# A Nanobody on the Strand-and-Helix Face of a Bacterial Acetyltransferase

## The surface under the binder

We started with the patch of target that the binder covered: neighboring strands offering greasy side chains, a short stretch of helix beside them, and acidic residues toward the rim. The target was a bacterial acetyltransferase, a member of the enzymes that move acetyl groups onto other molecules. The binder was a nanobody, a single antibody domain that reaches out with three loops, CDR1, CDR2 and CDR3. Every pose and every effect on binding described here was computed from modeled structures, and none has been tested at the bench.

Target sequence: MNEIKKDKDKFYIGENSANPIAEITFISTDDNKLIVNHTYVSDSLRGQGIAMKLVEKVIEYARAENKKIVPACSYVDKVMTNKDEYKDILE

Starting nanobody: QVQLVESGGGLVQAGGSLRLSCAASGFTSSIRNAYWYRQAPGKEREWVAAILYSSGTKEYADSVKGRFTISRDNAKNTVYLQMNSLKPEDTAVYYCYVTASGRYWGQGTQVTVSA

Modelled complex:
Amino acid sequence: MNEIKKDKDKFYIGENSANPIAEITFISTDDNKLIVNHTYVSDSLRGQGIAMKLVEKVIEYARAENKKIVPACSYVDKVMTNKDEYKDILE
Amino acid sequence: QVQLVESGGGLVQAGGSLRLSCAASGFTSSIRNAYWYRQAPGKEREWVAAILYSSGTKEYADSVKGRFTISRDNAKNTVYLQMNSLKPEDTAVYYCYVTASGRYWGQGTQVTVSA
Repeated sequence: MNEIKKDKDKFYIGENSANPIAEITFISTDDNKLIVNHTYVSDSLRGQGIAMKLVEKVIEYARAENKKIVPACSYVDKVMTNKDEYKDILE
Repeated sequence: QVQLVESGGGLVQAGGSLRLSCAASGFTSSIRNAYWYRQAPGKEREWVAAILYSSGTKEYADSVKGRFTISRDNAKNTVYLQMNSLKPEDTAVYYCYVTASGRYWGQGTQVTVSA
């Protein structure tokens, strides 16, 4: 039920990527940036740390692909900015 | 001292146009990338557009594609957001965000689109 799946431009929870109950979306650029522009978690999933798990998937992906993350939504900005553990992958 | 000063906001009728400017001063290193964000009342700040200085690549949020254009003038050290076909949903404070040796935010300029 809460398995995080990947599509081209997101990580998500739900039956399919078009109708997620949680998602984190991004744009891959031609200079190795991930513009992480949207984080959504439905009210039914609140209190389970789902938003943070989605950010962790993006971080794992960015490190595996040698990309830098642009924190382009408020949640990702809050989580990652001014944290030493993320300095290696922040734009 | 590093400064980012946004200007060009205001009140406009739906279907109209505005051009926002973000004038950068006091930078001792080259700008790497520039971005526009916006925040509507009661909503989270959201990304609008990016320009990557190394490649010239431009990226846009789906809600503004085809209507907004980010650009730069390196001689003036200024980033622009041309906003056409404006909708009431575009009403927000617009912020410039620039990366160089550090990360810098402007103070914002209000855009209000009336029906």

Residue numbers simply count along each chain, so the nanobody's do not follow an antibody numbering scheme.

In the starting model, the binder's W47 lay over the target's I27, I35, N37 and A72, while its Y35 packed against V70. CDR1 met the acidic E91 through R32, N33 and Y35, and R103 of CDR3 reached the same residue. CDR2 sat over T29, D30 and D31. Each mutant was compared with the parent, meaning the best design so far.

## CDR1, with parts of CDR2 and CDR3

The first mutant was N33M/Y35K/T99D. In the parent, N33 hydrogen-bonded to the target's E91, Y35 packed on V70 and also bonded to E91, and T99 rested against E91. Set against the parent, the triple mutant was predicted to be a far weaker binder. The model gave no trustworthy placement for the new side chains. D99 would have put a negative charge near E91, which may have hurt, but the three edits were never separated. The parent stayed.

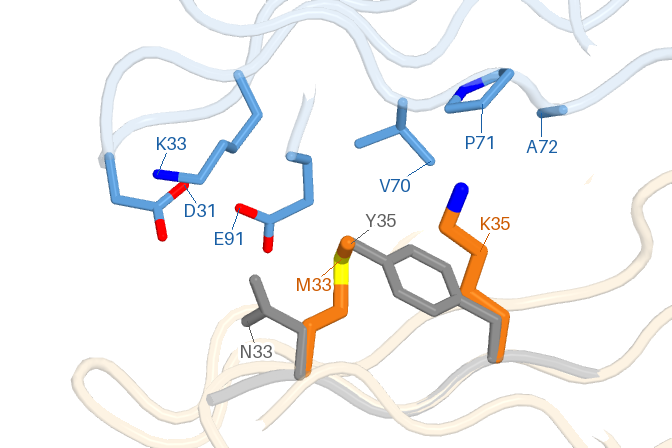
N33M and Y35K near target residues V70, P71 and E91, with the variant laid onto the earlier design's pose; old side chains are gray, new ones orange and target residues blue. The close-ups each come from a single predicted structure, whose polar contacts are dashed; a bond that most other predictions lack is treated as absent in the text.

Next came N33H/Y35L/L52Y. The first two positions had the contacts just described, and L52 in CDR2 packed on the target's T29 and D31. Under this triple edit, predicted binding was far worse. Again the new pose was too uncertain to read. Leucine at 35 could not have hydrogen-bonded to E91 as tyrosine did, which is one possible cost among three mingled edits. The parent was unchanged.

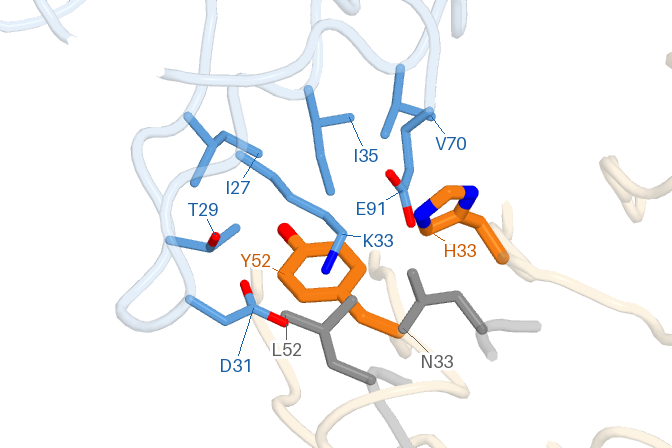
N33H and L52Y, with target residues T29, D31, V70 and E91 among those drawn.

The third mutant was S101D, in CDR3. S101 had no steady contact with the target. Our annotation for S101D was affinity-neutral, as a prediction. D101 made no steady contact either, so a new charge there probably had little on the target to act upon. The edit was not carried forward.

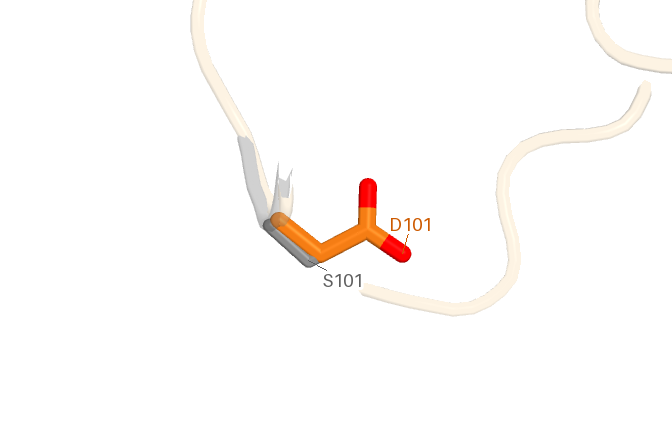
S101D, with the old binder laid onto the new pose and no target residue close enough to be drawn.

## The strand face under CDR2

Then we turned to A50V. A50, at the start of CDR2, only grazed the target's I35. Set against the parent, the A50V mutant was predicted to be a far stronger binder. V50 packed properly on I35, and the whole pose shifted: Y35 now also packed on A72, and L52 on K33 and V70. The shift cost the hydrogen bonds from N33 and Y35 to E91 and from Y37 to the backbone of P71. The likely reason is that valine's larger greasy side chain filled space against a greasy strand. V50 was carried forward into the new parent.

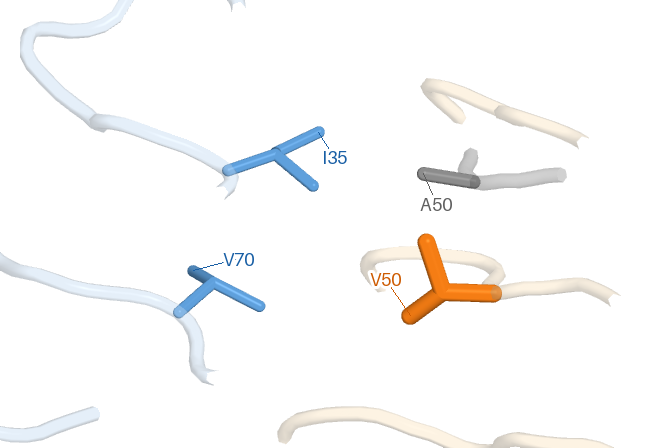
A50V beside target residues I35 and V70.

With that parent, L52 packed on the target's K33 and V70, and the next edit was L52E. Under L52E, predicted binding was far worse. No reliable pose came back. One might have hoped for a salt bridge with K33, but the model did not offer one; a charged group was probably a poor replacement for leucine beside V70. L52 stayed.

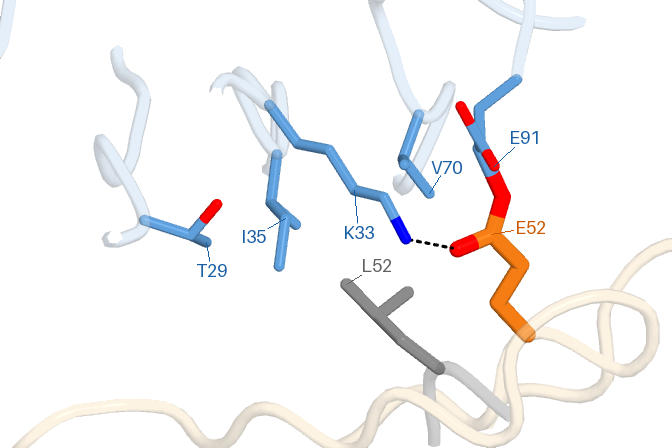
L52E, with target residues K33, I35 and V70 among those drawn.

The opposite charge was tried at the same place, L52R, again replacing the packing on K33 and V70. Annotation for L52R: strongly affinity-reducing, by prediction. This pose was also unreliable. Since both charges fared badly here, the simplest inference is that the position favored a greasy side chain over a charged one. The parent held.

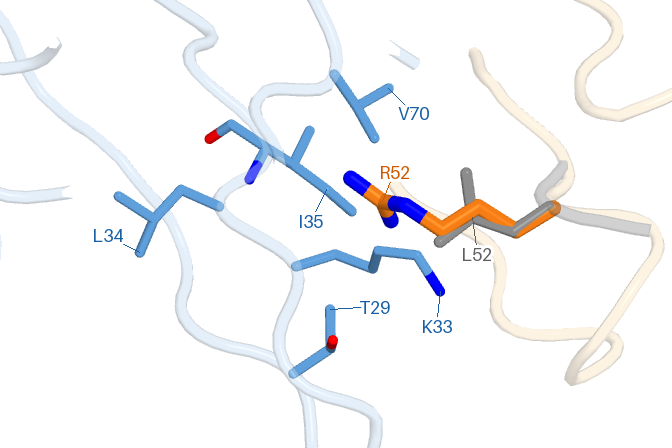
L52R near target residues K33, I35 and V70, with the variant laid onto the earlier design's pose.

## CDR3 at the helix, and CDR1 beside it

Y97 in CDR3 both packed on and hydrogen-bonded to D77, on the target's helix. The edit was Y97E. Set against the parent, the Y97E mutant was predicted to be a weaker binder. E97 ended up near D77 with the same negative charge, and Y35 lost its packing on A72. Repulsion between the two acids, in place of a hydrogen bond, is the likely cause. Y97 was kept.

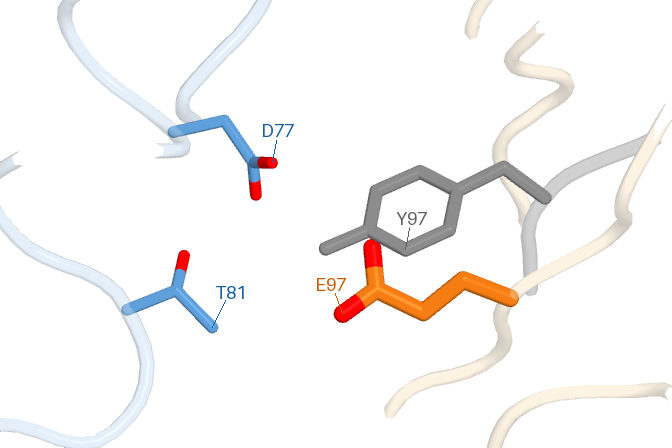
Y97E facing target residues D77 and T81.

The next mutant combined R32Y/L52F/S55Q. R32 packed on the target's E91, L52 on K33 and V70, and S55 hydrogen-bonded to D31. Under the triple edit, predicted binding was far worse. None of the three new side chains had a dependable placement. R32Y removed a positive charge near the acidic E91, a plausible loss, but the contacts cannot divide the blame. Nothing was carried forward.

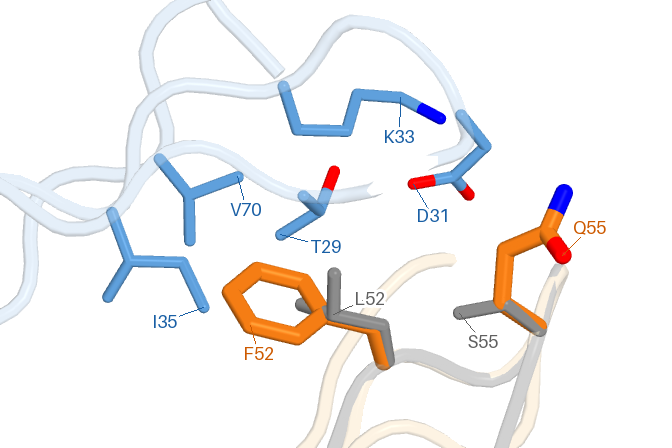
L52F and S55Q near target residues D31, K33 and V70, with the variant laid onto the earlier design's pose.

Back at the helix, the edit was Y97N, which again replaced the tyrosine that packed on and bonded to D77. Annotation for Y97N: affinity-reducing, by prediction. N97 had no steady contact with the target. Y37 moved in to pack on and bond to D77, and Y35 bonded to the backbone of E91, yet W47 lost N37 and V50 lost I35. Asparagine, polar but much smaller than tyrosine, was probably too short to hold the helix. The parent stood.

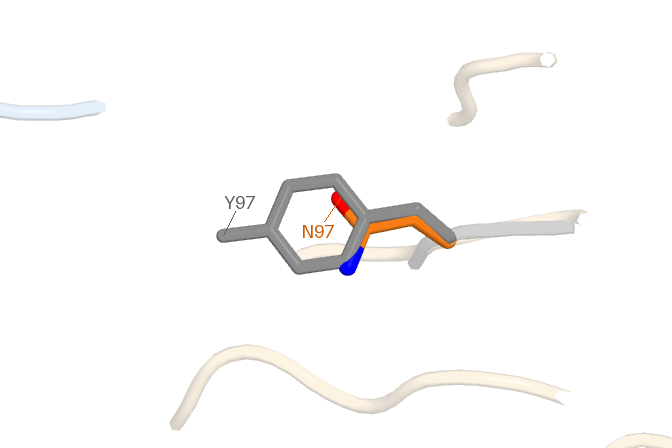
Y97N, with the old binder laid onto the new pose and no target residue close enough to be drawn.

N33A followed in CDR1. In this parent, N33 only skimmed the target's V70 and E91. Set against the parent, the N33A mutant was nonetheless predicted to be a far weaker binder. A33 still skimmed E91, and Y37 gained a hydrogen bond to the backbone of P71. But Y35 lost A72, V50 lost I35, and Y97 lost its packing on D77. Removing a polar group may have unsettled the neighbors, although the direct contacts do not explain so large a drop. N33 remained.

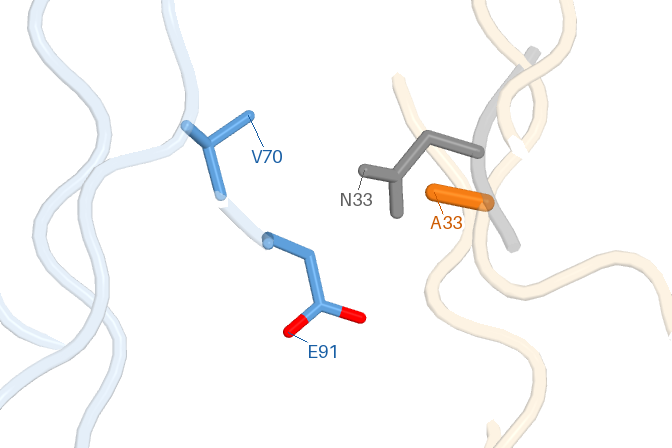
N33A beside target residues V70 and E91.

## The CDR2 tip and the end of CDR3

S55, near the tip of CDR2, hydrogen-bonded to the target's D31. The edit was S55P. Under S55P, predicted binding was far worse. P55 packed on D31 instead, and the backbone of S54 picked up a hydrogen bond to K33. On contacts alone that looked like a modest exchange, so they do not account for the size of the loss. Proline's rigid ring may have held the loop in a less suitable shape. The serine stayed.

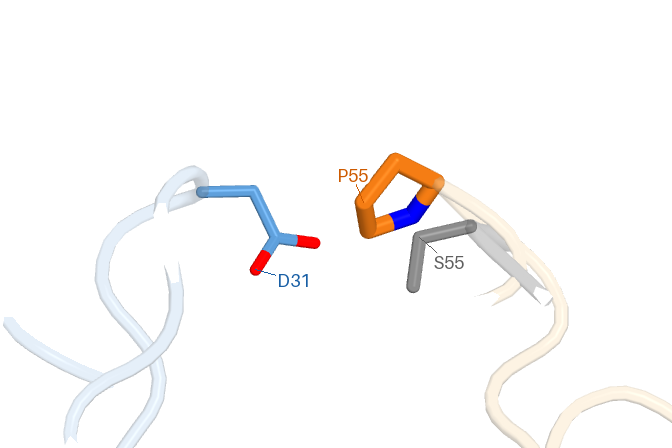
S55P against target residue D31.

At the end of CDR3, R103 packed on the target's T81 and L90. The edit was R103L. Annotation for R103L: strongly affinity-reducing, by prediction. L103 packed on N82 instead, W47 gained C73, and V50 lost I35. Leucine's shorter side chain probably could not cover the ground that arginine had. The parent was unchanged.

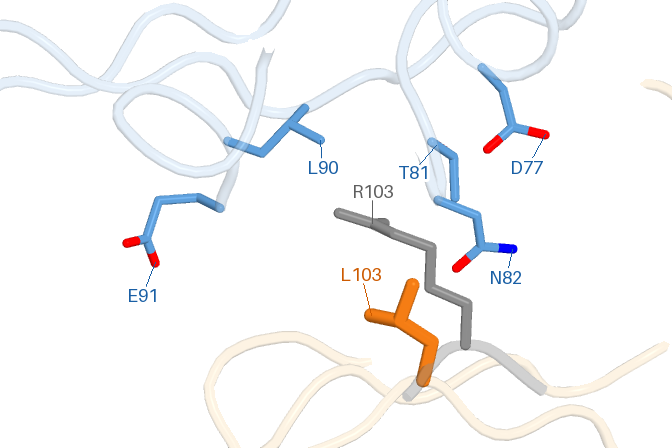
R103L, with target residues T81, N82 and L90 among those drawn.

Then came V50Y/L52I/Y97S, touching both loops. V50 packed on I35, L52 on K33 and V70, and Y97 packed on and bonded to D77. Set against the parent, this triple mutant was predicted to be a far weaker binder. The new pose could not be trusted. Serine at 97 gave up the aromatic ring, and the single edits there had already lowered predicted binding, so it may have contributed. How much came from the other two is unknown, and all three were dropped.

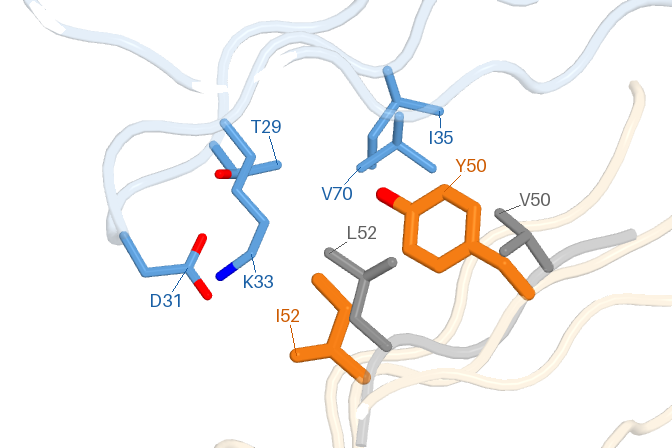
V50Y and L52I, with target residues K33, I35 and V70 among those drawn.

## Positions 59 and 33, between strands and rim

E59, just past the tip of CDR2, packed on the target's I27 and I35. The edit was E59F. Under E59F, predicted binding was far worse. F59 packed on I35, N37 and A72, and the pose shifted. Y35 came off V70 and A72, and W47 came off N37, while Y37 turned to D77 and Y35 bonded to the backbone of E91. The bulky ring probably crowded out side chains that already filled this area. E59 stayed.

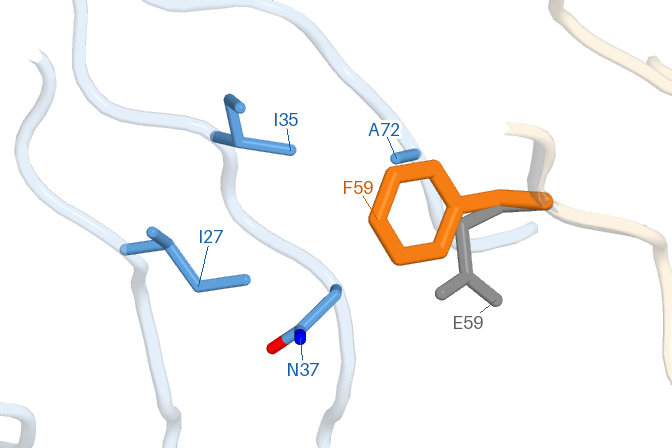
E59F near target residues I27, I35, N37 and A72, with the old binder laid onto the new pose.

N33, still only skimming V70 and E91, was next changed in N33E. Annotation for N33E: strongly affinity-reducing, by prediction. The new side chain had no reliable placement. A negative charge this close to the acidic E91 was probably unwelcome. Asparagine was retained.

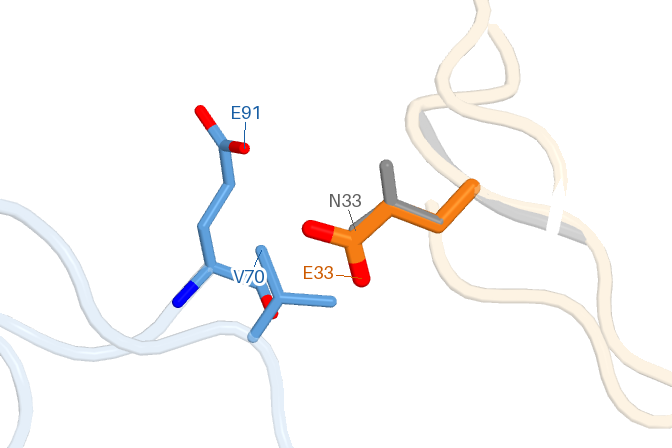
N33E near target residues V70 and E91, with the variant laid onto the earlier design's pose.

Position 59 came up again with E59D, starting from the same packing on I27 and I35. Set against the parent, the E59D mutant was predicted to be a stronger binder. D59 kept both of those contacts and added a hydrogen bond to N37. L52 also packed on I35, and S54 bonded to K33, while S55 lost its bond to D31. The shorter acid probably fitted beside the strands while still offering a polar group to N37. D59 joined V50 in the parent.

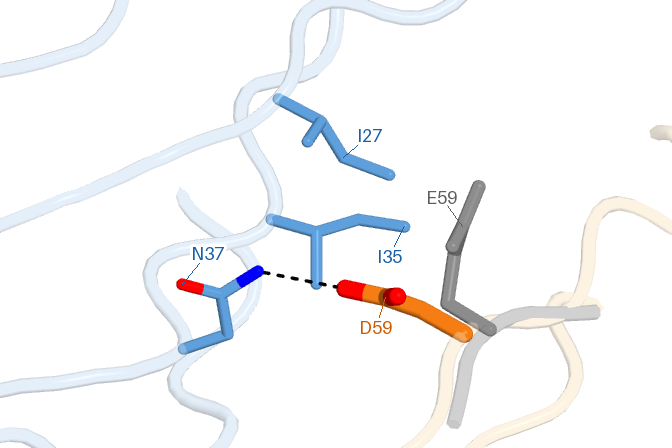
E59D with target residues I27, I35 and N37.

## CDR1 and CDR3 along the helix and rim

Y35 in CDR1 packed on the target's V70 and A72. The edit was Y35F, which takes away only the hydroxyl. Under Y35F, predicted binding was better. F35 kept both contacts. Around it, R32 and T99 packed on E91, and N33 packed on V70. Y35 had not been using its hydroxyl for a hydrogen bond in this parent, so the plainer ring probably suited the greasy patch better. F35 was carried forward.

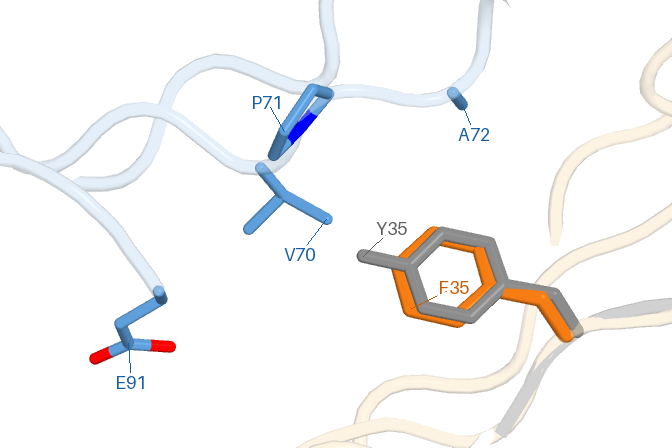
Y35F, with target residues V70, A72 and E91 among those drawn.

At the helix, Y97 still packed on and bonded to D77, and the edit was Y97L. Annotation for Y97L: strongly affinity-reducing, by prediction. L97 merely skimmed D77. Y37 and W47 found some new contacts, but F35 lost A72, N33 lost V70 and R103 lost L90. Leucine's side chain cannot form a hydrogen bond, which probably mattered beside an acid. Y97 stayed.

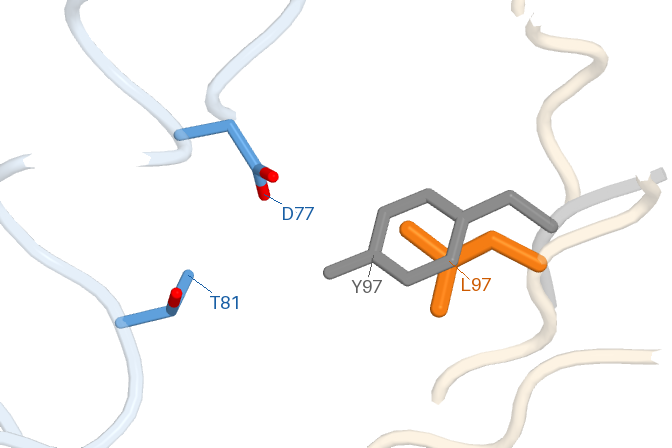
Y97L facing target residues D77 and T81.

The next mutant was R32N/T99R/R103M. R32 and T99 both packed on E91; R103 packed on T81 and L90 and hydrogen-bonded to the backbone of E91. Set against the parent, the triple mutant was predicted to be a stronger binder. R99 formed a salt bridge with D77, bonded to T81 and to the backbone of E91, and packed on P71, L90 and E91. M103 kept T81, N32 touched nothing steadily, and F35 gained P71. A positive charge between two acids is the likeliest benefit, though the edits were not tested apart. All three were carried forward.

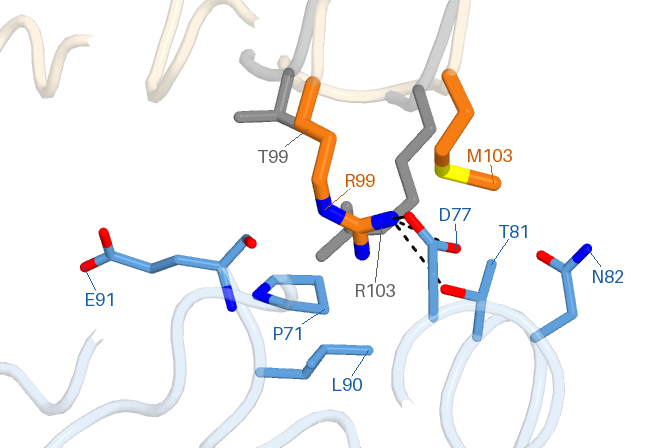
T99R and R103M, with target residues D77, T81, L90 and E91 among those drawn.

## The assembled interface

That mutant was the overall best, predicted to bind far more strongly than the start. It carried R32N, Y35F, A50V, E59D, T99R and R103M.

Final nanobody: QVQLVESGGGLVQAGGSLRLSCAASGFTSSINNAFWYRQAPGKEREWVAVILYSSGTKDYADSVKGRFTISRDNAKNTVYLQMNSLKPEDTAVYYCYVRASGMYWGQGTQVTVSA

In its model, F35 covered V70, P71 and A72, while W47 lay on N37 and A72. L52 packed on K33, I35 and V70, S54 hydrogen-bonded to D31 and K33, and D59 held N37. Y97 and R99 met at the target's D77, with R99 continuing toward E91.

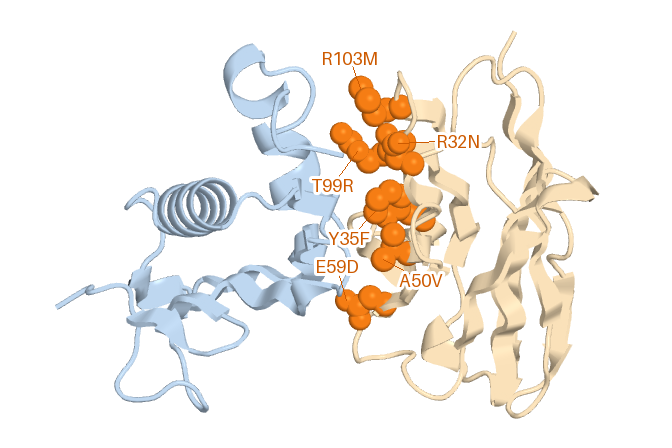
The whole final complex, with the target pale blue, the binder pale orange, and the side chains that differ from the start as orange spheres.

## What this surface asks of a binder

The predictions favored a greasy center with selective polar contacts around it. Position 35 did best with phenylalanine over V70 and A72. Position 50 gained from valine in place of alanine. Position 52 favored leucine over either charge; other greasy or aromatic choices appeared only in groups, so they remain open.

Position 97 wanted tyrosine, which offers both a ring and a hydrogen bond to D77: acidic, small polar and greasy replacements each lowered predicted binding. Position 59 favored a compact acid beside N37 over a bulky ring. Position 33 favored asparagine over alanine or glutamate, for reasons the contacts only partly show, and position 55 tolerated proline poorly.

Arginine at 99 looked well matched to D77 and E91, but it arrived with two other edits, so its share is uncertain. The same doubt covers methionine at 103, where leucine alone did badly, and asparagine at 32. Position 101 seemed indifferent to the one change tried. Above all, the predictions advise against adding negative charge near D77 or E91, and against putting charge where L52 meets the strands.